The target was an SMI1/KNR4 family protein from Bacillus: MINLPQIPHLHMNEPASDKHIKEAESQLNMVLPDAYKNLLKQTNGCSVGGDVLLYGTVDITERNATWEVQQYASGYVAIGDDGGGQVLLMRLVEEEKGMDC

Starting antibody Fv (chains H: and L:, each numbered sequentially): VH: EVQLQESGPSLVKPSQTLSLTCSVTGDSITSRAWSWIRKFPGNKLEYMGYILLVGYTRYHPSLKSRISITRDTSKNQHYLQLSSVTTEDTATYYCANRQLKYWGEGTLVTVSA VL: DIVLTQSPATLSVTPGDSVSLSCRASQSVKRPLHWYQQKSHESPRLLIKYASESLSGIPSRFSGSGSGTDFTLSINSVETEDFGMYFCQQDSSSPFTFGGGTKLEIK

Predicted structure:
């Protein structure tokens, strides 16, 4: 779990609703990791240090699709990126997800 | 600090293959996805394509029959090859990461008989 | 292909003016719309990512807004170092594309 109050230059959003989280899971066809859902309930995505974006529910489906994460990093979901070509991956709970690829 | 530098010939004849090298310092090329961009006379930019950490490539559809992006992890370099060039391929070529935060200095390649 | 149309093509201003540059997409790009500055003889420089996300090292006078198809880069109180080309770029849908650019020049 990320300790949000201690991160410099943190820009937070309103928390995600349970409905928006469930919609994101449905669009992704996966159960999102508990650690990431806990972050969404504190802030629906955030910007860290002016360089890292942690995805909110409005971004996560498209970012994973466009980066083709489930095709090339099966068993993971992208939860952010640094804008410089590095993607932050979080491991999925295998029993609750069908395996792609 | 990630730094990129393009190298290769500045003049290529029509019908030949344009070959460029991007040398990366300050990071391993296996840590990111890498791309090539070109800027035509008149300031038009084109995203040519990219290569992923596992070697998978995606190319602009108009270039797919002529383009190859490859890499050599032991040299920390990635490469652009564009075959069957014409004068319309004259441009400044940049290497960058896939999300275009880090850019090389650019190299002008002129295609002329 | 998503076409990004930037307007105006050229914008002539006096330092100290505040300006807005438009980028319109032929179909929705949601939020992955990014803004670049390119000065003469330099490589492009990322100013704003994801329509409105600021970056460390970029002056606060640069800001972005919009979503979907209609995006704006705003420069509050233009400085002499800001003159050059500005491009929008989308990586929401392959192939990734750039706008045609707006030239910001001294009046």
């Amino acid at each position: 779990m990320i300790n949000l109050p201690q991160i410099p230059h943190l820009h937070m959003n309103e928390p995600a609703s349970d409905k928006h989280i469930k919609e994101a899971e449905s669009q992704l066809n996966m159960v999102l990791p508990d650690a990431y859902k806990n972050l969404l309930k504190q802030t629906n995505g955030c910007s860290v240090g002016g360089d890292v974006l942690l995805y909110g529910t409005v971004d996560i489906t498209e970012r994973n699709a466009t980066w083709e994460v489930q095709q090339y990093a099966s068993g993971y979901v992208a939860i952010g990126d640094d804008g410089g070509g590095q993607v932050l991956l979080m491991r999925l709970v295998e029993e609750e997800k069908g395996m792609d690829c | 600090e990630v730094q990129l530098q393009e190298s290769g010939p500045s003049l290529v004849k029509p019908s030949q293959t344009l070959s460029l090298t991007c040398s990366v310092t300050g990071d391993s090329i296996t840590s990111r996805a890498w791309s090539w961009i070109r800027k035509f006379p008149g300031n038009k930019l084109e995203y040519m394509g990219y290569i992923l950490l596992v070697g998978y490539t995606r190319y602009h559809p108009s270039l797919k029959s002529r383009i190859s992006i490859t890499r050599d992890t032991s040299k920390n370099q990635h490469y652009l090859q564009l075959s069957s060039v014409t004068t319309e391929d004259t441009a400044t070529y940049y290497c960058a990461n896939r999300q275009l935060k880090y850019w090389g200095e650019g190299t002008l390649v002129t295609v002329s008989a | 292909d998503i076409v990004l149309t930037q307007s105006p093509a050229t914008l002539s201003v006096t330092p100290g003016d505040s300006v807005s540059l438009s980028c319109r997409a032929s179909q929705s790009v949601k939020r992955p719309l990014h803004w670049y500055q390119q000065k003469s003889h330099e490589s492009p420089r990322l100013l704003i990512k994801y329509a409105s996300e600021s970056l460390s090292g970029i002056p606060s006078r640069f800001s972005g807004s919009g979503s979907g198809t209609d995006f704006t880069l705003s420069i509050n109180s233009v400085e002499t170092e800001d003159f050059g080309m500005y491009f929008c770029q989308q990586d929401s849908s392959s192939p990734f594309t750039f706008g045609g650019g707006t030239k910001l020049e001294i009046k």

Nothing here was measured; all structures and binding effects are computational predictions.

H:K101->H with L:P32->N probably impaired binding, and the predicted drop was large. In the parent (the running best, here the starting design), H:K101 formed a salt bridge with target D51 and lay against target G83 and G84, while L:P32 rested on target R63. Histidine is shorter than lysine and mostly uncharged, so it may have given up that bridge. However, the variant could not be placed reliably, and either substitution could have been responsible.

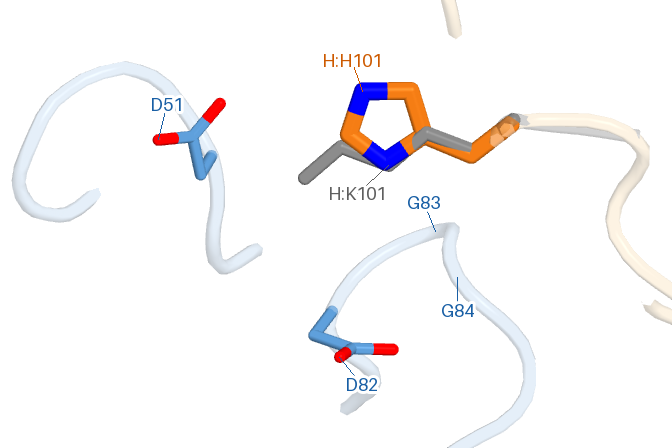
H:K101->H overlaid on the parent's pose near target D51, G83 and G84, with the old side chain gray, the new one orange and target residues blue. Only one of the repeated predictions is pictured each time, with dashes for its possible hydrogen bonds; the text follows the consensus of the predictions, so the two can differ.

Next came H:Q99->F. Predicted verdict: a loss. This CDR-H3 glutamine had fitted against target W67, D81 and G83, hydrogen bonding to D81 and the G85 backbone. No trustworthy pose emerged for phenylalanine, but its ring can form neither bond, which suggested that the site needed a polar group.

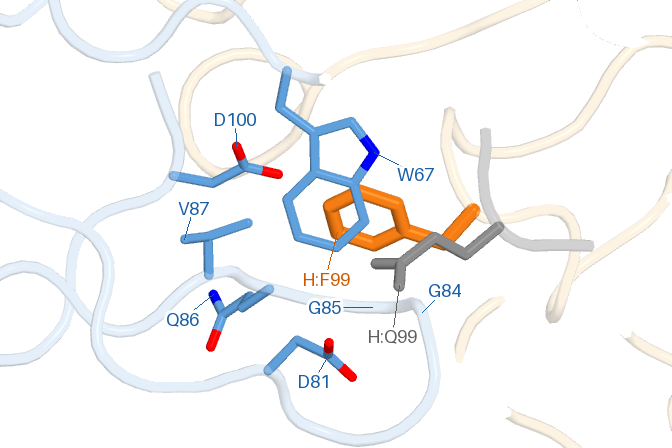
H:Q99->F among target W67, D81, G84 and G85.

With H:K101->L and L:S92->Q, predicted engagement with the target faded sharply. Leucine removed the charge that had paired with target D51. L:S92, in CDR-L3, had bonded to target T66 through its backbone, something glutamine could in principle also do. That made the lysine the likelier cause, although the modelled complex was too uncertain to check.

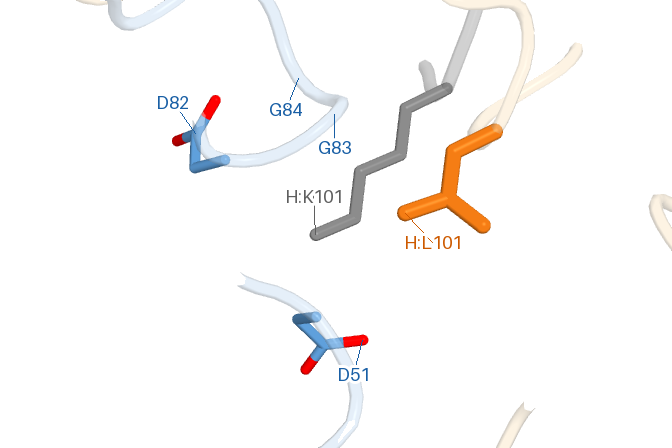
H:K101->L beside target D51, G83 and G84.

Binding after L:Y50->K was predicted to be much weaker. The CDR-L2 tyrosine had contacted target L53, R63 and D81, with hydrogen bonds to the last two. A flexible lysine perhaps could not replace a flat group with a polar edge, though there was no dependable pose to inspect.

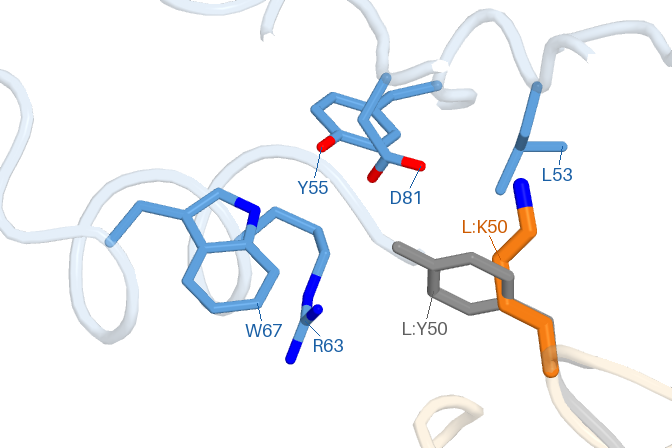
L:Y50->K overlaid on the parent's pose, near target L53, R63 and D81.

Relative to the parent, H:Q99->S with L:D91->S was predicted to be highly detrimental, and the binding geometry was left unresolved. Serine was probably too short to reach the glutamine's partners, target D81 and G85. In CDR-L3, the other serine removed the charge behind a salt bridge to target R63.

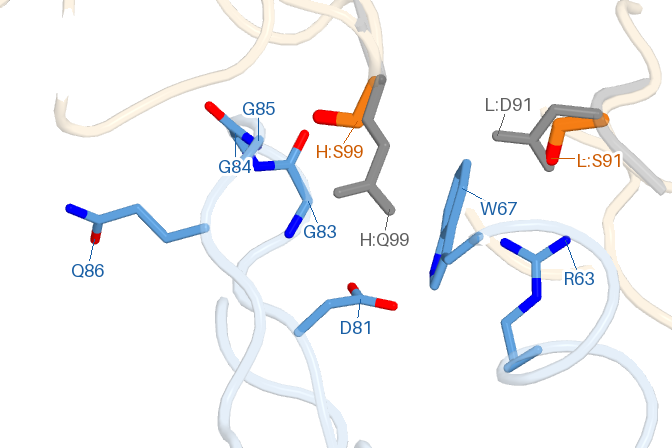
H:Q99->S and L:D91->S overlaid on the parent's pose, with target R63, W67, D81 and G85.

H:K101->Q with L:E53->T probably hurt binding badly, according to the prediction. L:E53 had only grazed target S47 and L53, whereas H:K101 had paired with target D51. The variant had no credible pose, but the result fitted a need for positive charge at H:101, which a neutral amide cannot supply.

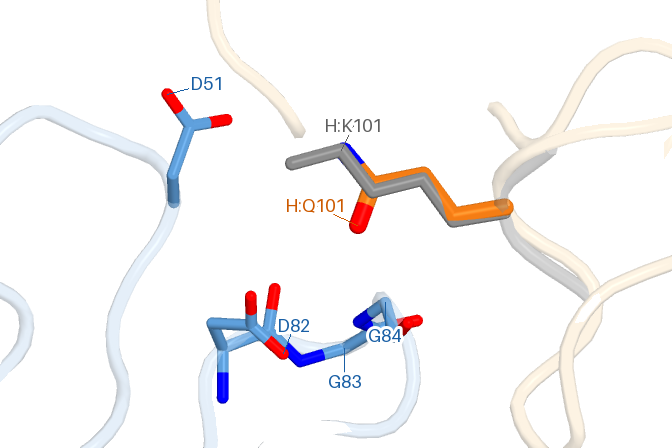
H:K101->Q overlaid on the parent's pose, near target D51, G83 and G84.

For H:R98->F, the computed verdict was a gain. The CDR-H3 arginine had leaned on target W67 without forming a salt bridge, and phenylalanine covered both T66 and W67. An uncharged ring plausibly suited the threonine methyl and tryptophan ring better. H:R32 also gained a hydrogen bond to target Q86, and H:Q99 to the G83 and G84 backbone, while L:S92 and L:F96 lost contacts with T66. This variant became the parent.

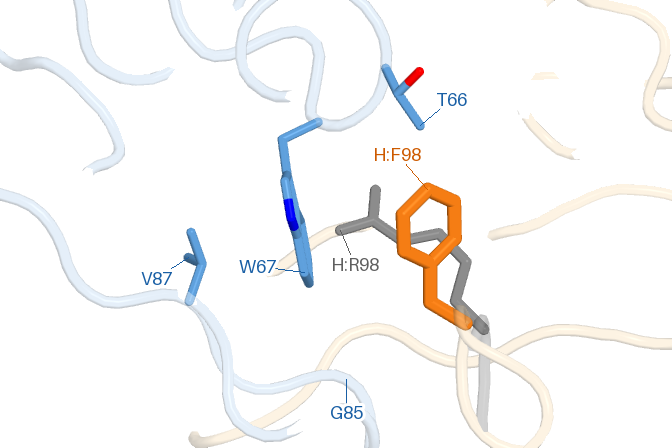
H:R98->F beside target T66 and W67.

Engagement was predicted to fall steeply with H:R32->K and H:K101->G. In CDR-H1, H:R32 had formed a salt bridge with target D82, lain along G84 to Q86, and hydrogen bonded to Q86 and the G84 backbone. Lysine kept the charge but offered fewer hydrogen bond donors, while glycine removed the side chain that paired with target D51. No reliable structure resulted, and the two effects could not be separated.

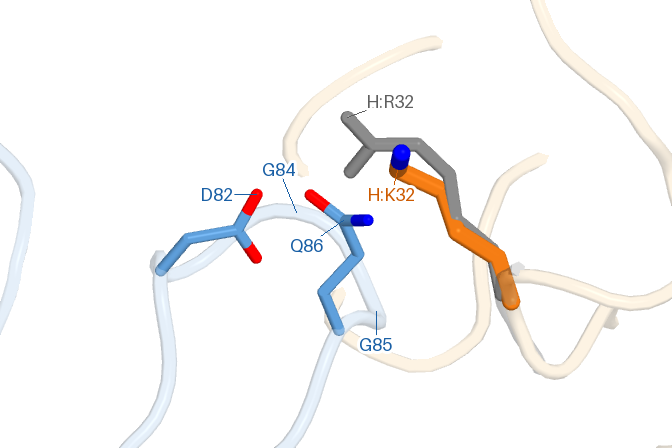
H:R32->K overlaid on the parent's pose, with target D82, G84, G85 and Q86.

Modelled binding after L:F96->L was weaker. This CDR-L3 ring had only brushed target T66, and leucine made no consistent target contact. Hydrogen bonds from H:Y50 to target E68 and from the L:D91 backbone to T66 also disappeared, so the ring may have helped position its neighbours.

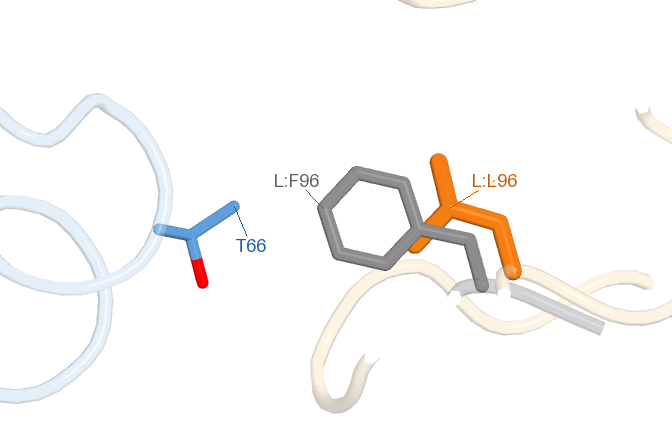
L:F96->L near target T66.

H:S31->N with H:Y56->L was predicted to benefit binding relative to the parent. The contacts did little to explain why. H:31 stayed at the fringe of target G85 and Q86, and the CDR-H2 leucine sat against target Q71 just as the tyrosine had. L:F96 regained its packing with target T66, while hydrogen bonds from H:Y50 to target E68 and L:S56 to target D51 were lost. Both substitutions were carried forward.

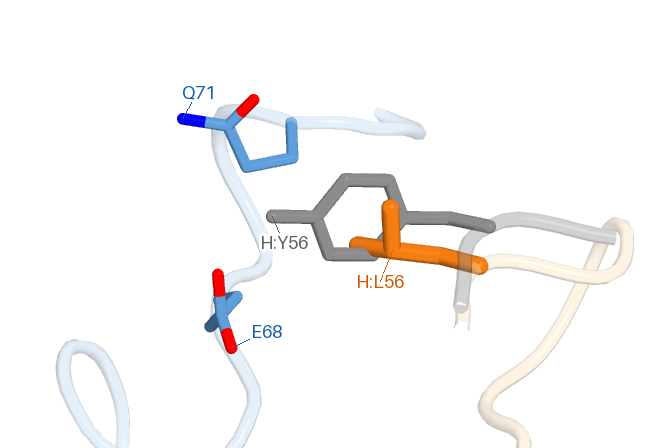
H:Y56->L near target E68 and Q71.

L:Y50->R with L:S92->N probably made little difference, with predicted binding about level. Arginine stayed against target L53 and traded the tyrosine's hydrogen bonds to R63 and D81 for a salt bridge with D59. The asparagine settled against target E62. Arginine's flat, far-reaching tip may have replaced tyrosine better than lysine had, although the second substitution and the newer parent clouded that comparison. The parent was kept.

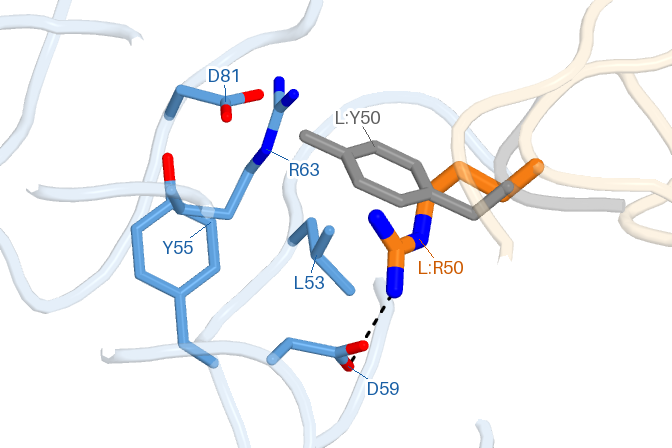
L:Y50->R among target L53, D59, R63 and D81.

Then came L:P32->A with L:E53->I. Predicted verdict: a gain. The CDR-L1 alanine made less contact with target R63 than proline had, while the CDR-L2 isoleucine packed against target G50, replacing a glutamate that hardly reached the target. L:K30 and L:S92 gained contact with target E62, though L:D91 also ended up near that like charge. Removing an acid near target D51 may have helped, but neither substitution was tested alone. Both entered the parent.

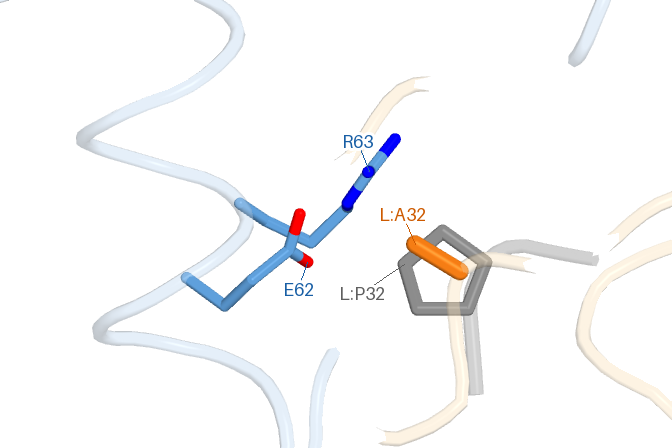
L:P32->A beside target E62 and R63.

With H:N97->M and L:D91->M, computed engagement faded greatly. H:N97 in CDR-H3 had hydrogen bonded to the backbone of target G83 and G84, whereas methionine merely rested on G84. L:M91 kept its backbone bonds to target R63 and T66 but lost the R63 salt bridge. Both sites thus gave up polar interactions, which hydrophobic bulk apparently could not replace.

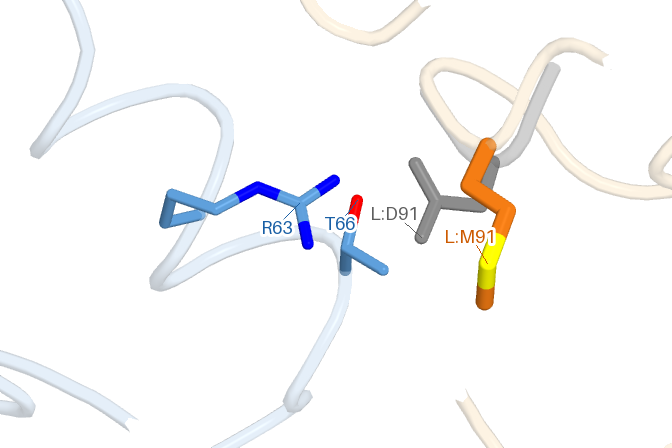
L:D91->M beside target R63 and T66.

Binding after H:N97->Y with H:F98->W was expected to be weaker. Tryptophan kept the contacts with target T66 and W67 and also reached G85, but tyrosine lost the asparagine's bonds to the G83 and G84 backbone. H:Q99 also came away from W67, and H:Y102 from G84, suggesting that two larger rings crowded the loop.

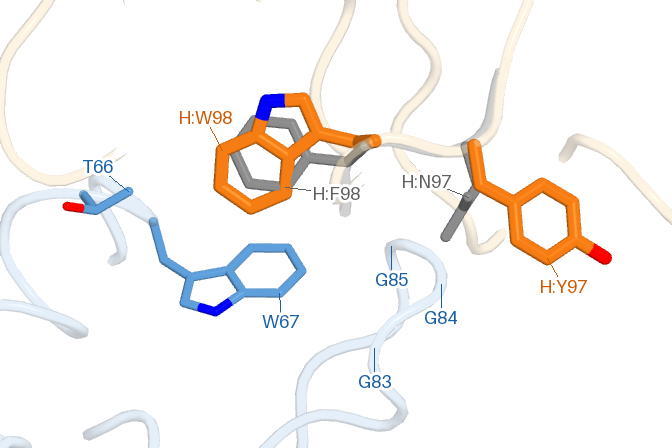
H:N97->Y and H:F98->W with target T66, W67 and G83 to G85.

Compared with the parent, H:Y50->A was predicted to be detrimental. This CDR-H2 tyrosine had only skimmed target E68, and alanine had no lasting target contact. H:Q99 lost its packing against target D81 and its bond to the G84 backbone, so the ring may have supported CDR-H3 indirectly.

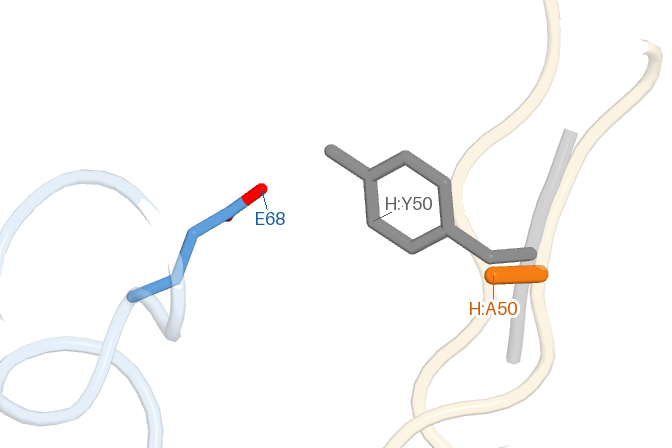
H:Y50->A near target E68.

H:Q99->Y with L:S92->Q probably impaired binding, by a large predicted margin. H:Q99 had bonded to target D81 and the G84 and G85 backbone, while L:S92 had touched target E62. The variant could not be positioned with confidence. Alongside the phenylalanine and serine results, this suggested that H:99 needed glutamine's particular reach and amide, although L:S92->Q may have contributed.

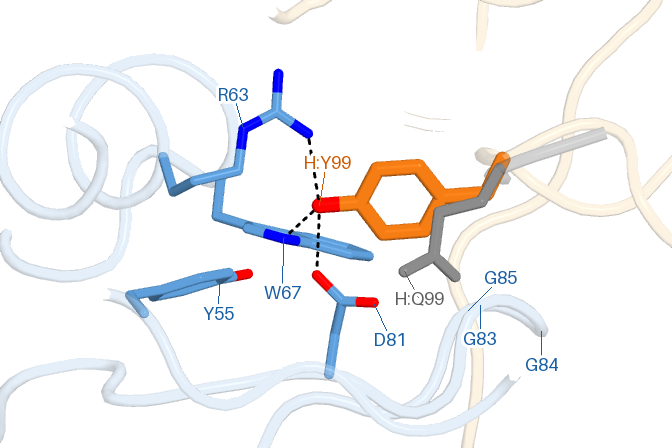
H:Q99->Y among target W67, D81 and G83 to G85.

The best design combined H:S31->N, H:Y56->L, H:R98->F, L:P32->A and L:E53->I. It was predicted to bind far better than the starting design, with moderate confidence in the modelled interface.

Its sequence was: VH: EVQLQESGPSLVKPSQTLSLTCSVTGDSITNRAWSWIRKFPGNKLEYMGYILLVGLTRYHPSLKSRISITRDTSKNQHYLQLSSVTTEDTATYYCANFQLKYWGEGTLVTVSA VL: DIVLTQSPATLSVTPGDSVSLSCRASQSVKRALHWYQQKSHESPRLLIKYASISLSGIPSRFSGSGSGTDFTLSINSVETEDFGMYFCQQDSSSPFTFGGGTKLEIK

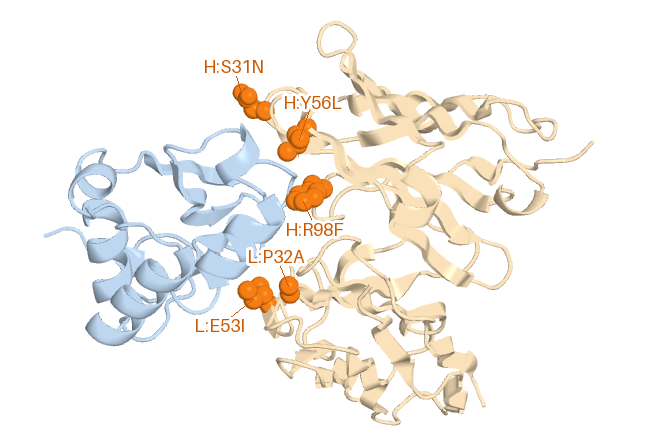
The final complex, with the target pale blue, the binder pale orange and side chains that differ from the start as orange spheres.

Overall, the predictions favored precise polar contacts around the target's glycine-rich D81 to Q86 stretch. The amides of H:N97 and H:Q99 bonded to its backbone, and H:R32 paired with D82. They also favored keeping H:K101 opposite target D51 and L:D91 opposite target R63. Of these five positions, only H:Q99 was changed alone, so the case for the others rested on paired substitutions and contacts.

For packing, the predictions favored phenylalanine at H:98 against target T66 and W67. L:50 suited tyrosine, or possibly arginine, against target L53. Leucine at H:56 and isoleucine at L:53 fitted beside target Q71 and G50, respectively, though each arrived with a second substitution.

The changes to avoid, by these predictions, were replacing the CDR-H3 amides with bulky or very short side chains, neutralizing H:K101 or L:D91, putting lysine at L:50, and shrinking H:Y50 or L:F96, whose rings seemed to matter despite little direct contact with the target.